Researcher: The surface this binder covers is a patch of strands and loops, part hydrophobic and part charged, on a capsid protein from Lactobacillaceae.

The target sequence is: MFDGFGVLVAYNDAVVLTKVVGHDDWQKPVYGAPVAMDHVRIDRGAVYSGTNNDRQIVANAVIYIRCFANLEIPALDDSWLQGMASFDDKKYTITAVNVLKDASGMSTWGYELEVL

The starting minibinder, 85 residues long, is: GVPYNPKNPSLESVIERAEALADRSSFAASLLEIARNMEYEDPDVLLRRALVVSEGIMASGEPSVDLINIAAYVEFLLRRKIRNR

Structure prediction before any mutation:
Amino acid sequence: MFDGFGVLVAYNDAVVLTKVVGHDDWQKPVYGAPVAMDHVRIDRGAVYSGTNNDRQIVANAVIYIRCFANLEIPALDDSWLQGMASFDDKKYTITAVNVLKDASGMSTWGYELEVL
Amino acid sequence: GVPYNPKNPSLESVIERAEALADRSSFAASLLEIARNMEYEDPDVLLRRALVVSEGIMASGEPSVDLINIAAYVEFLLRRKIRNR
């Protein structure tokens, strides 16, 4: 049954998420407390949107977060847009937040975050 | 064996992993069928089927790490296909 003390390799990435909670007097973002998660999936690579000759890069990675793999996940809603996702010693901007429902549509299965 | 940690598994490797378990697990057999049809069927339909399988795996009590990983890769490949179409 076990594959030699299995490693959950599909969700073996880590990310730190930081939310914009306001702006200072110089219109610079003010960030809230960071949220670290260490059982996520980061699918690195350009994500395109558009059709035909007007395709544009809309993300450099997608971060998959699953409720079964992480104990305490903040409500990832639109208030996280333009926040930061930090991984690979780099900071990326959160440009999309997608809530993933289970097959019944009734419960949250997880989230997809598109980052640039 | 030596641990294998692929960041971007190919469809072929997911098929091989599912094939290895399909005779012992109906979940693996279902994931194998989804993976084999990924180039031919509507990925939105296949994704719904993959999510049902994933939910079944998680509801099974002590889900196999192998099944969780295969289901995740099937889901991940389908979501990438949908996003990039």

How do they meet?

Modeller: Mainly through the binder's third and fourth helices, plus a loop near its N-terminus. However plausible, the structures and binding effects here are all computed, not measured.

Researcher: The first trial is N84R. Should I worry that it might wreck binding?

Modeller: No, it is predicted to leave binding alone. N84, at the end of the binder's helix 4, has no steady partner, and arginine only grazes target A46. The parent sequence, meaning the best design so far, stays as it is.

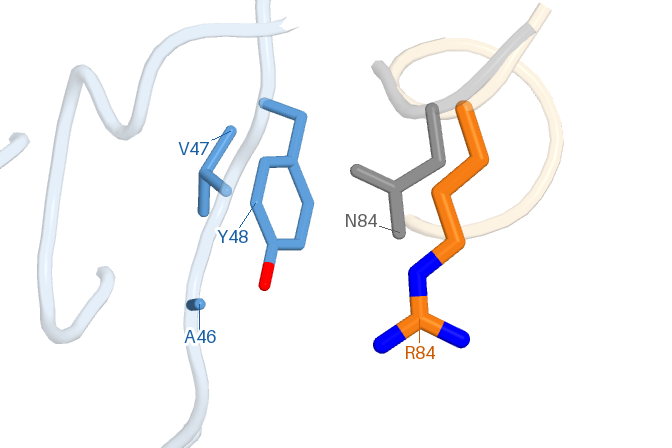
N84R beside target A46, V47 and Y48, with the old side chain gray, the new one orange and target residues blue. Each close-up shows one of several predicted models, with close polar atoms joined by dashes; the text goes by what most predictions agree on, which may be fewer bonds.

Researcher: Rate E55K as positive, negative or null for affinity.

Modeller: Null is the prediction, so it is not kept. On helix 3, lysine turns a like-charge pairing with target D102 into a salt bridge. But it gives up glutamate's contacts with target A103 and W109, including a hydrogen bond to the A103 backbone, so gain and loss may cancel.

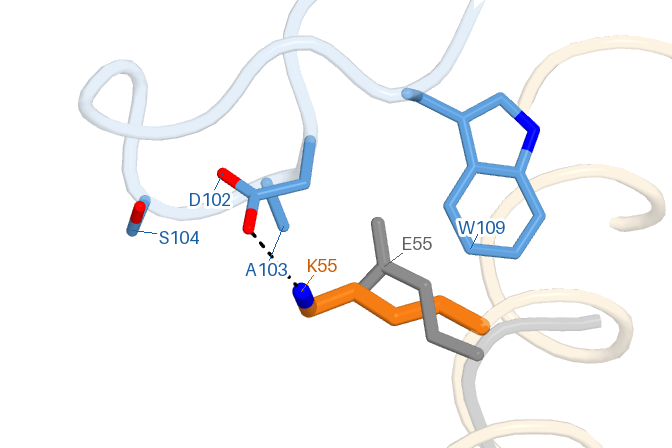
E55K with target D102, A103 and W109.

Researcher: With Y73M, is binding tightened or loosened?

Modeller: Loosened, as modelled, so tyrosine stays. Its ring on helix 4 rests against target A10, whereas methionine finds no lasting contact. Leaving this position without a partner probably costs more than the binder recovers through new contacts in its N-terminal loop.

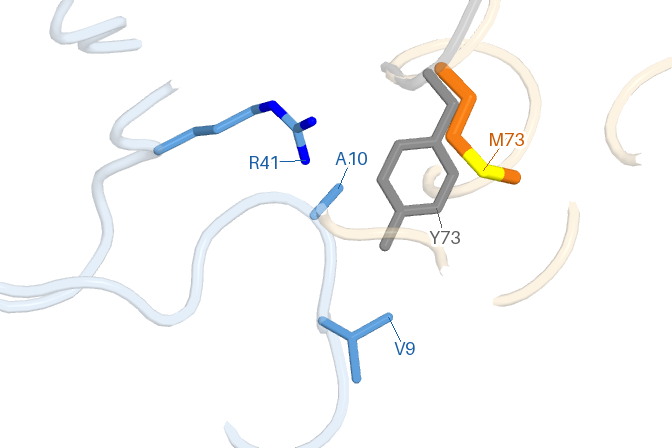
Y73M with target V9, A10 and R41.

Researcher: Does N5D make this a better binder?

Modeller: No, it is predicted to be no different, and it is set aside. Neither asparagine nor aspartate at this loop position steadily engages the target, so the added charge presumably has little to act on.

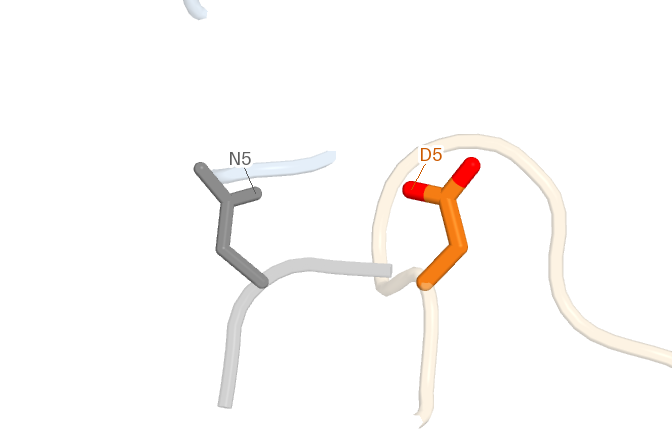
N5D, with the old binder laid onto the new pose and no target residue near enough to draw.

Researcher: Is the variant with K7Q and R48H predicted to bind more strongly?

Modeller: Yes, it is, and it becomes the parent sequence. In the loop, glutamine keeps the backbone hydrogen bond to target R41, while shedding both lysine's salt bridge with target D13 and its like-charge approach to target R44. On helix 3, arginine only brushes target A103, whereas histidine sits against it and hydrogen bonds to its backbone. This trial alone cannot say which change matters.

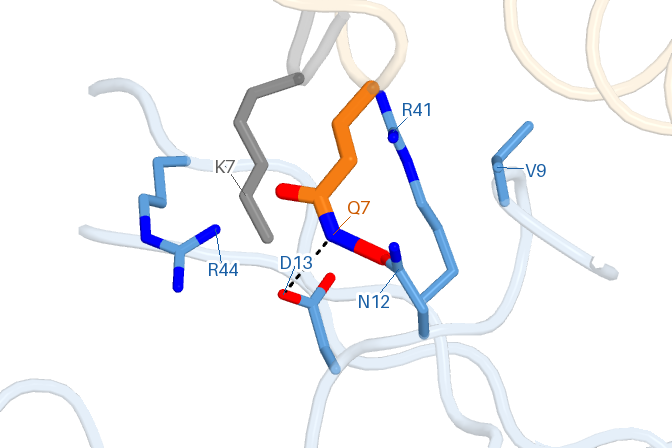
K7Q with target D13, R41 and R44.

Researcher: I'm worried that going back with Q7K might hurt binding. Should I be?

Modeller: No, predicted binding hardly moves, although lysine again lies near target R44 and here loses the backbone bond to target R41. Since this variant differs from the start only by R48H, the histidine likely accounts for the earlier gain. The parent sequence keeps Q7.

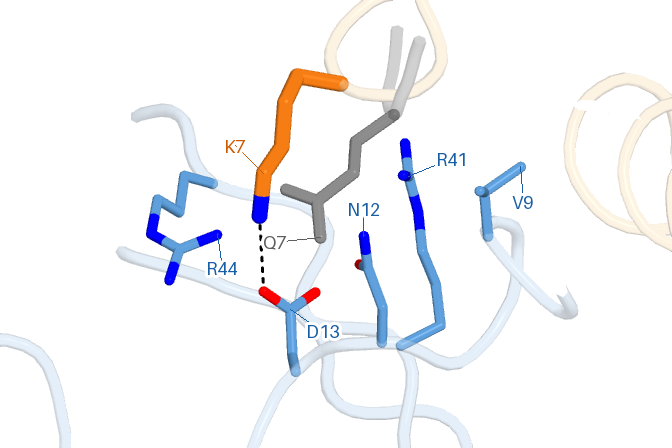
Q7K with target N12, D13, R41 and R44.

Researcher: Is M58L positive, negative or null for affinity?

Modeller: Positive, by prediction, and it is carried forward. Methionine on helix 3 touches only target F68, while leucine nestles among target F2, F68 and W109. Its branched, less flexible side chain seems to fit this aromatic cluster better. Binder E75 also comes to rest against target W109.

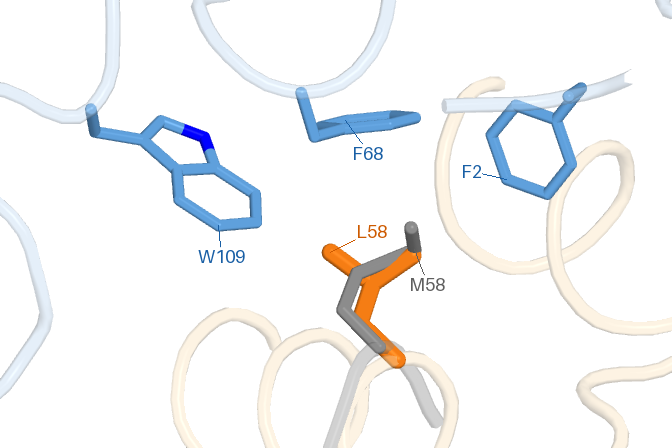
M58L with target F2, F68 and W109.

Researcher: On this new parent sequence, does Q7K tighten or loosen binding?

Modeller: Neither, as computed, so glutamine stays. This time the backbone bond to target R41 survives. Lysine still brings a positive charge near target R44, but a loop may have enough freedom to tolerate that.

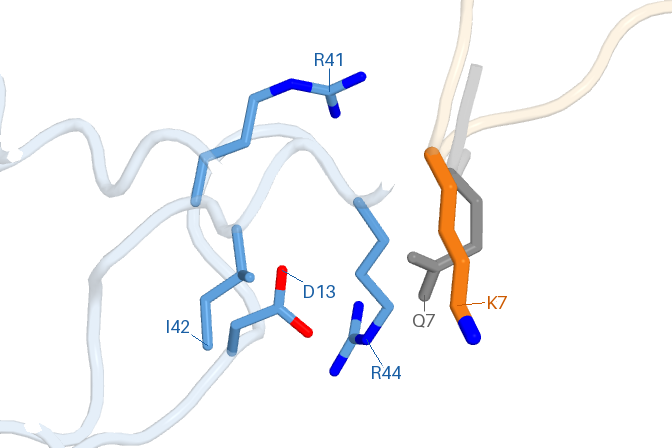
Q7K with target D13, R41, I42 and R44.

Researcher: Does S54H improve the binder?

Modeller: No, it is expected to bind about the same, and serine remains. Serine on helix 3 already touches target W109, and histidine reaches target F68 as well. However, binder E75 loses its packing against W109 of the target, and binder Q7 its bond to target R41, which may offset the extra contact.

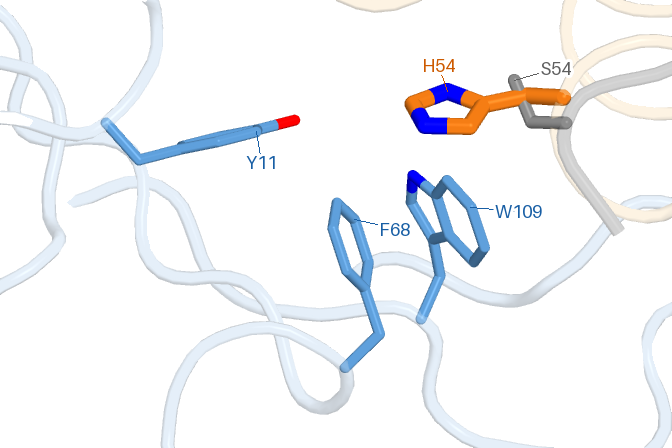
S54H with target Y11, F68 and W109.

Researcher: Is the variant with N69S and F76Q predicted to bind more strongly?

Modeller: No, more weakly, and neither change is kept. Both lie on helix 4. Binder N69 hydrogen bonds to the backbone of target V7, V9 and A10, while the shorter serine scarcely reaches A10. Binder F76 lies against target A10, Y11, R41 and Y64, and glutamine trades that broad contact for a hydrogen bond to target D43. Either loss, or both, could be responsible.

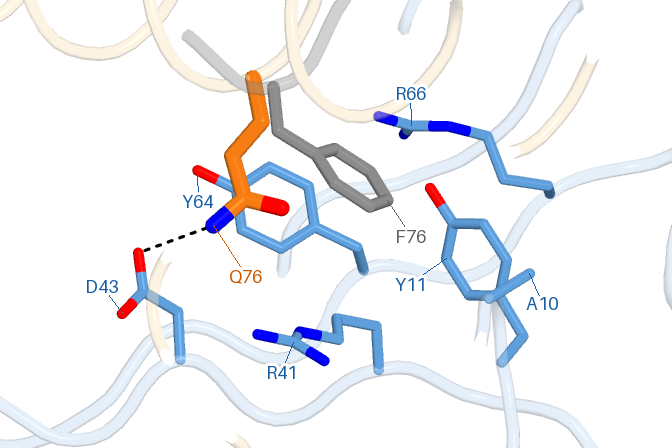
F76Q with target A10, Y11, R41, D43 and Y64.

Researcher: Should I be concerned that Q7E might spoil binding?

Modeller: No, modelled binding is about the same, and the parent sequence stands. Glutamate makes the same backbone hydrogen bond to target R41 as glutamine. A contact made through the backbone may explain why positive, neutral and negative side chains all serve here.

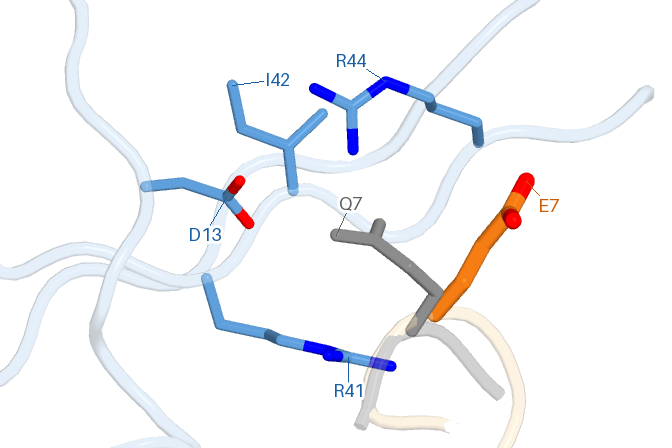
Q7E with target D13, R41 and R44.

Researcher: How would you rate Y73D for affinity: positive, negative or null?

Modeller: Positive, the prediction says, and it joins the parent sequence. Aspartate gives up tyrosine's contact with target A10 and forms a salt bridge with target R41. That arginine also gains a backbone hydrogen bond from binder A72 and loses the one from binder Q7. Methionine likewise leaves A10, but finds no new partner, so the charge pair is the likely difference.

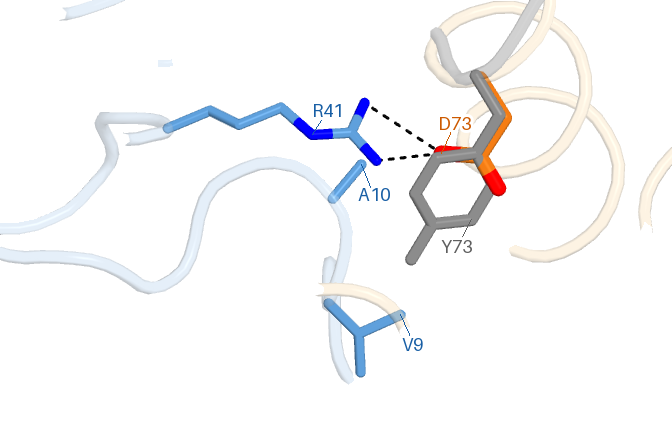
Y73D with target V9, A10 and R41.

Researcher: With N69Y and R80Q together, is binding tightened or loosened?

Modeller: Greatly loosened, by prediction, so both are dropped. In the parent sequence, N69 bonds to the target's backbone at V7, V9 and A10, and R80, further along helix 4, forms a salt bridge with target D43. The variant cannot be placed reliably on the target, so its contacts are unknown. A bulky ring and a lost charge are both plausible causes.

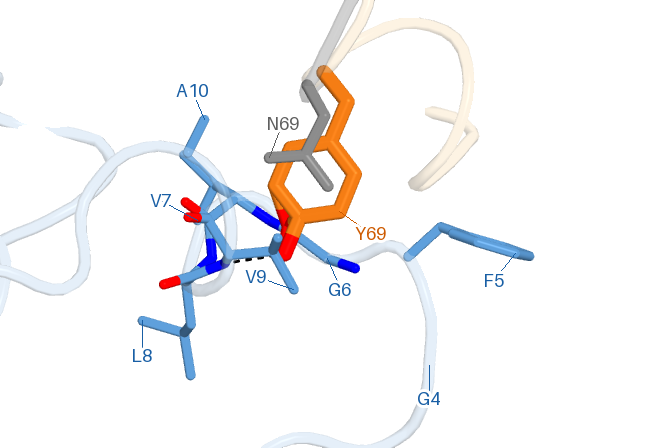
N69Y with target V7, L8, V9 and A10.

Researcher: Does Y4D make for a better binder?

Modeller: No, it is computed to be much the same, and tyrosine stays. Aspartate loses this loop residue's contact with target V9. Binder Q7 picks up a hydrogen bond to the backbone of that same valine, which perhaps compensates.

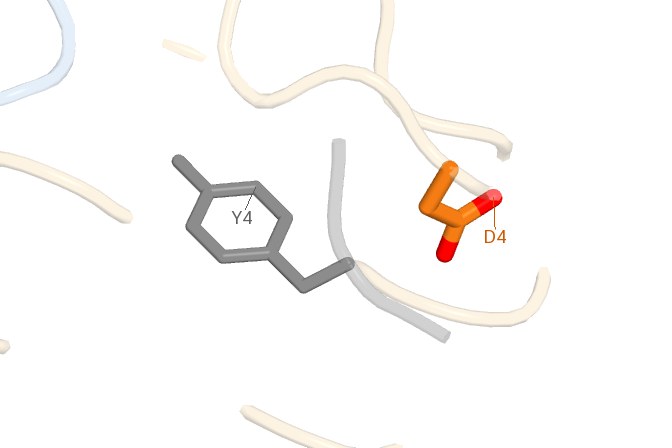
Y4D, with the old binder laid onto the new pose and no target residue within drawing range.

Researcher: Is the N69W variant predicted to bind more strongly?

Modeller: No, far more weakly, so asparagine stays. Tryptophan leans on target V9 and A10 but makes none of asparagine's hydrogen bonds to the target backbone. Binder I68 also loses target L8, and binder Y4 and P6 lose target V9. This change isolates position 69, and suggests that the exposed backbone needs a compact amide able to both donate and accept hydrogen bonds. That would fit the serine and tyrosine variants too.

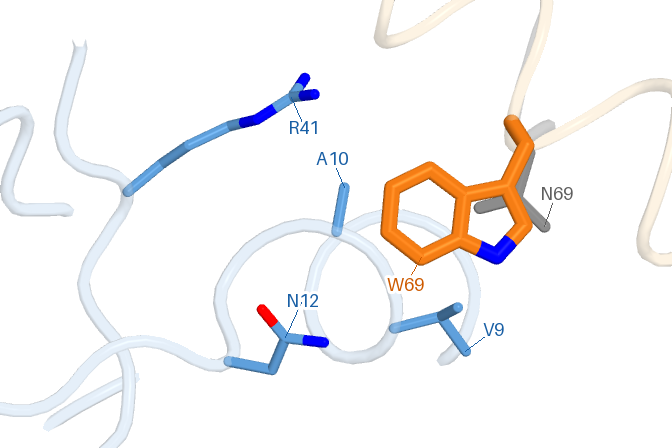
N69W with target V9, A10, N12 and R41, the old binder laid onto the new pose.

Researcher: Might R83N wreck binding?

Modeller: No, it is predicted to make little difference, and it is not adopted. Arginine, late in helix 4, lies against target V47 and V62, hydrogen bonds to target Y64 and forms a salt bridge with target E112. Asparagine hydrogen bonds to both of the last two, while binder N84 takes over the contact with target V47 and bonds to the backbone of target Y48. That rearrangement may cover the loss.

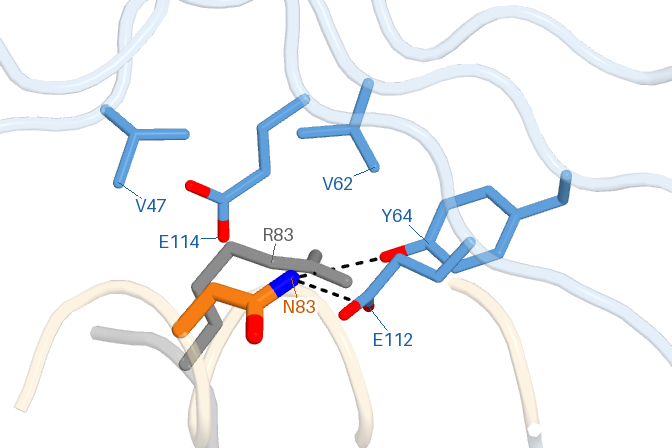
R83N with target V47, V62, Y64 and E112.

Researcher: Which design comes out best overall?

Modeller: The one carrying K7Q, R48H, M58L and Y73D. It is predicted to bind far better than the start, and its interface is modelled with confidence.

Its sequence is: GVPYNPQNPSLESVIERAEALADRSSFAASLLEIARNMEYEDPDVLLHRALVVSEGILASGEPSVDLINIAADVEFLLRRKIRNR

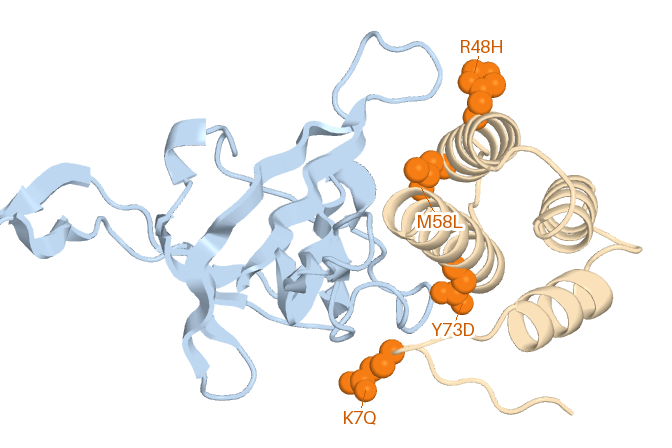
The whole final complex, with the target pale blue, the binder pale orange and side chains that differ from the start as orange spheres.

Researcher: So what does this target want from a binder?

Modeller: On helix 4, the predictions favor asparagine at 69 to meet the target's loop backbone, and aspartate at 73 to pair with target R41. On helix 3, they favor leucine at 58 against target F2, F68 and W109, and histidine at 48 against target A103. Binder F76 and R80 look worth keeping for their aromatic packing and salt bridge, though each is changed only alongside position 69.

Binder positions 4, 5, 7, 54, 55, 83 and 84 tolerate the substitutions tried, with no clear predicted gain. The things to avoid are a side chain at 73 that finds no partner and, above all, a bulky aromatic ring at 69.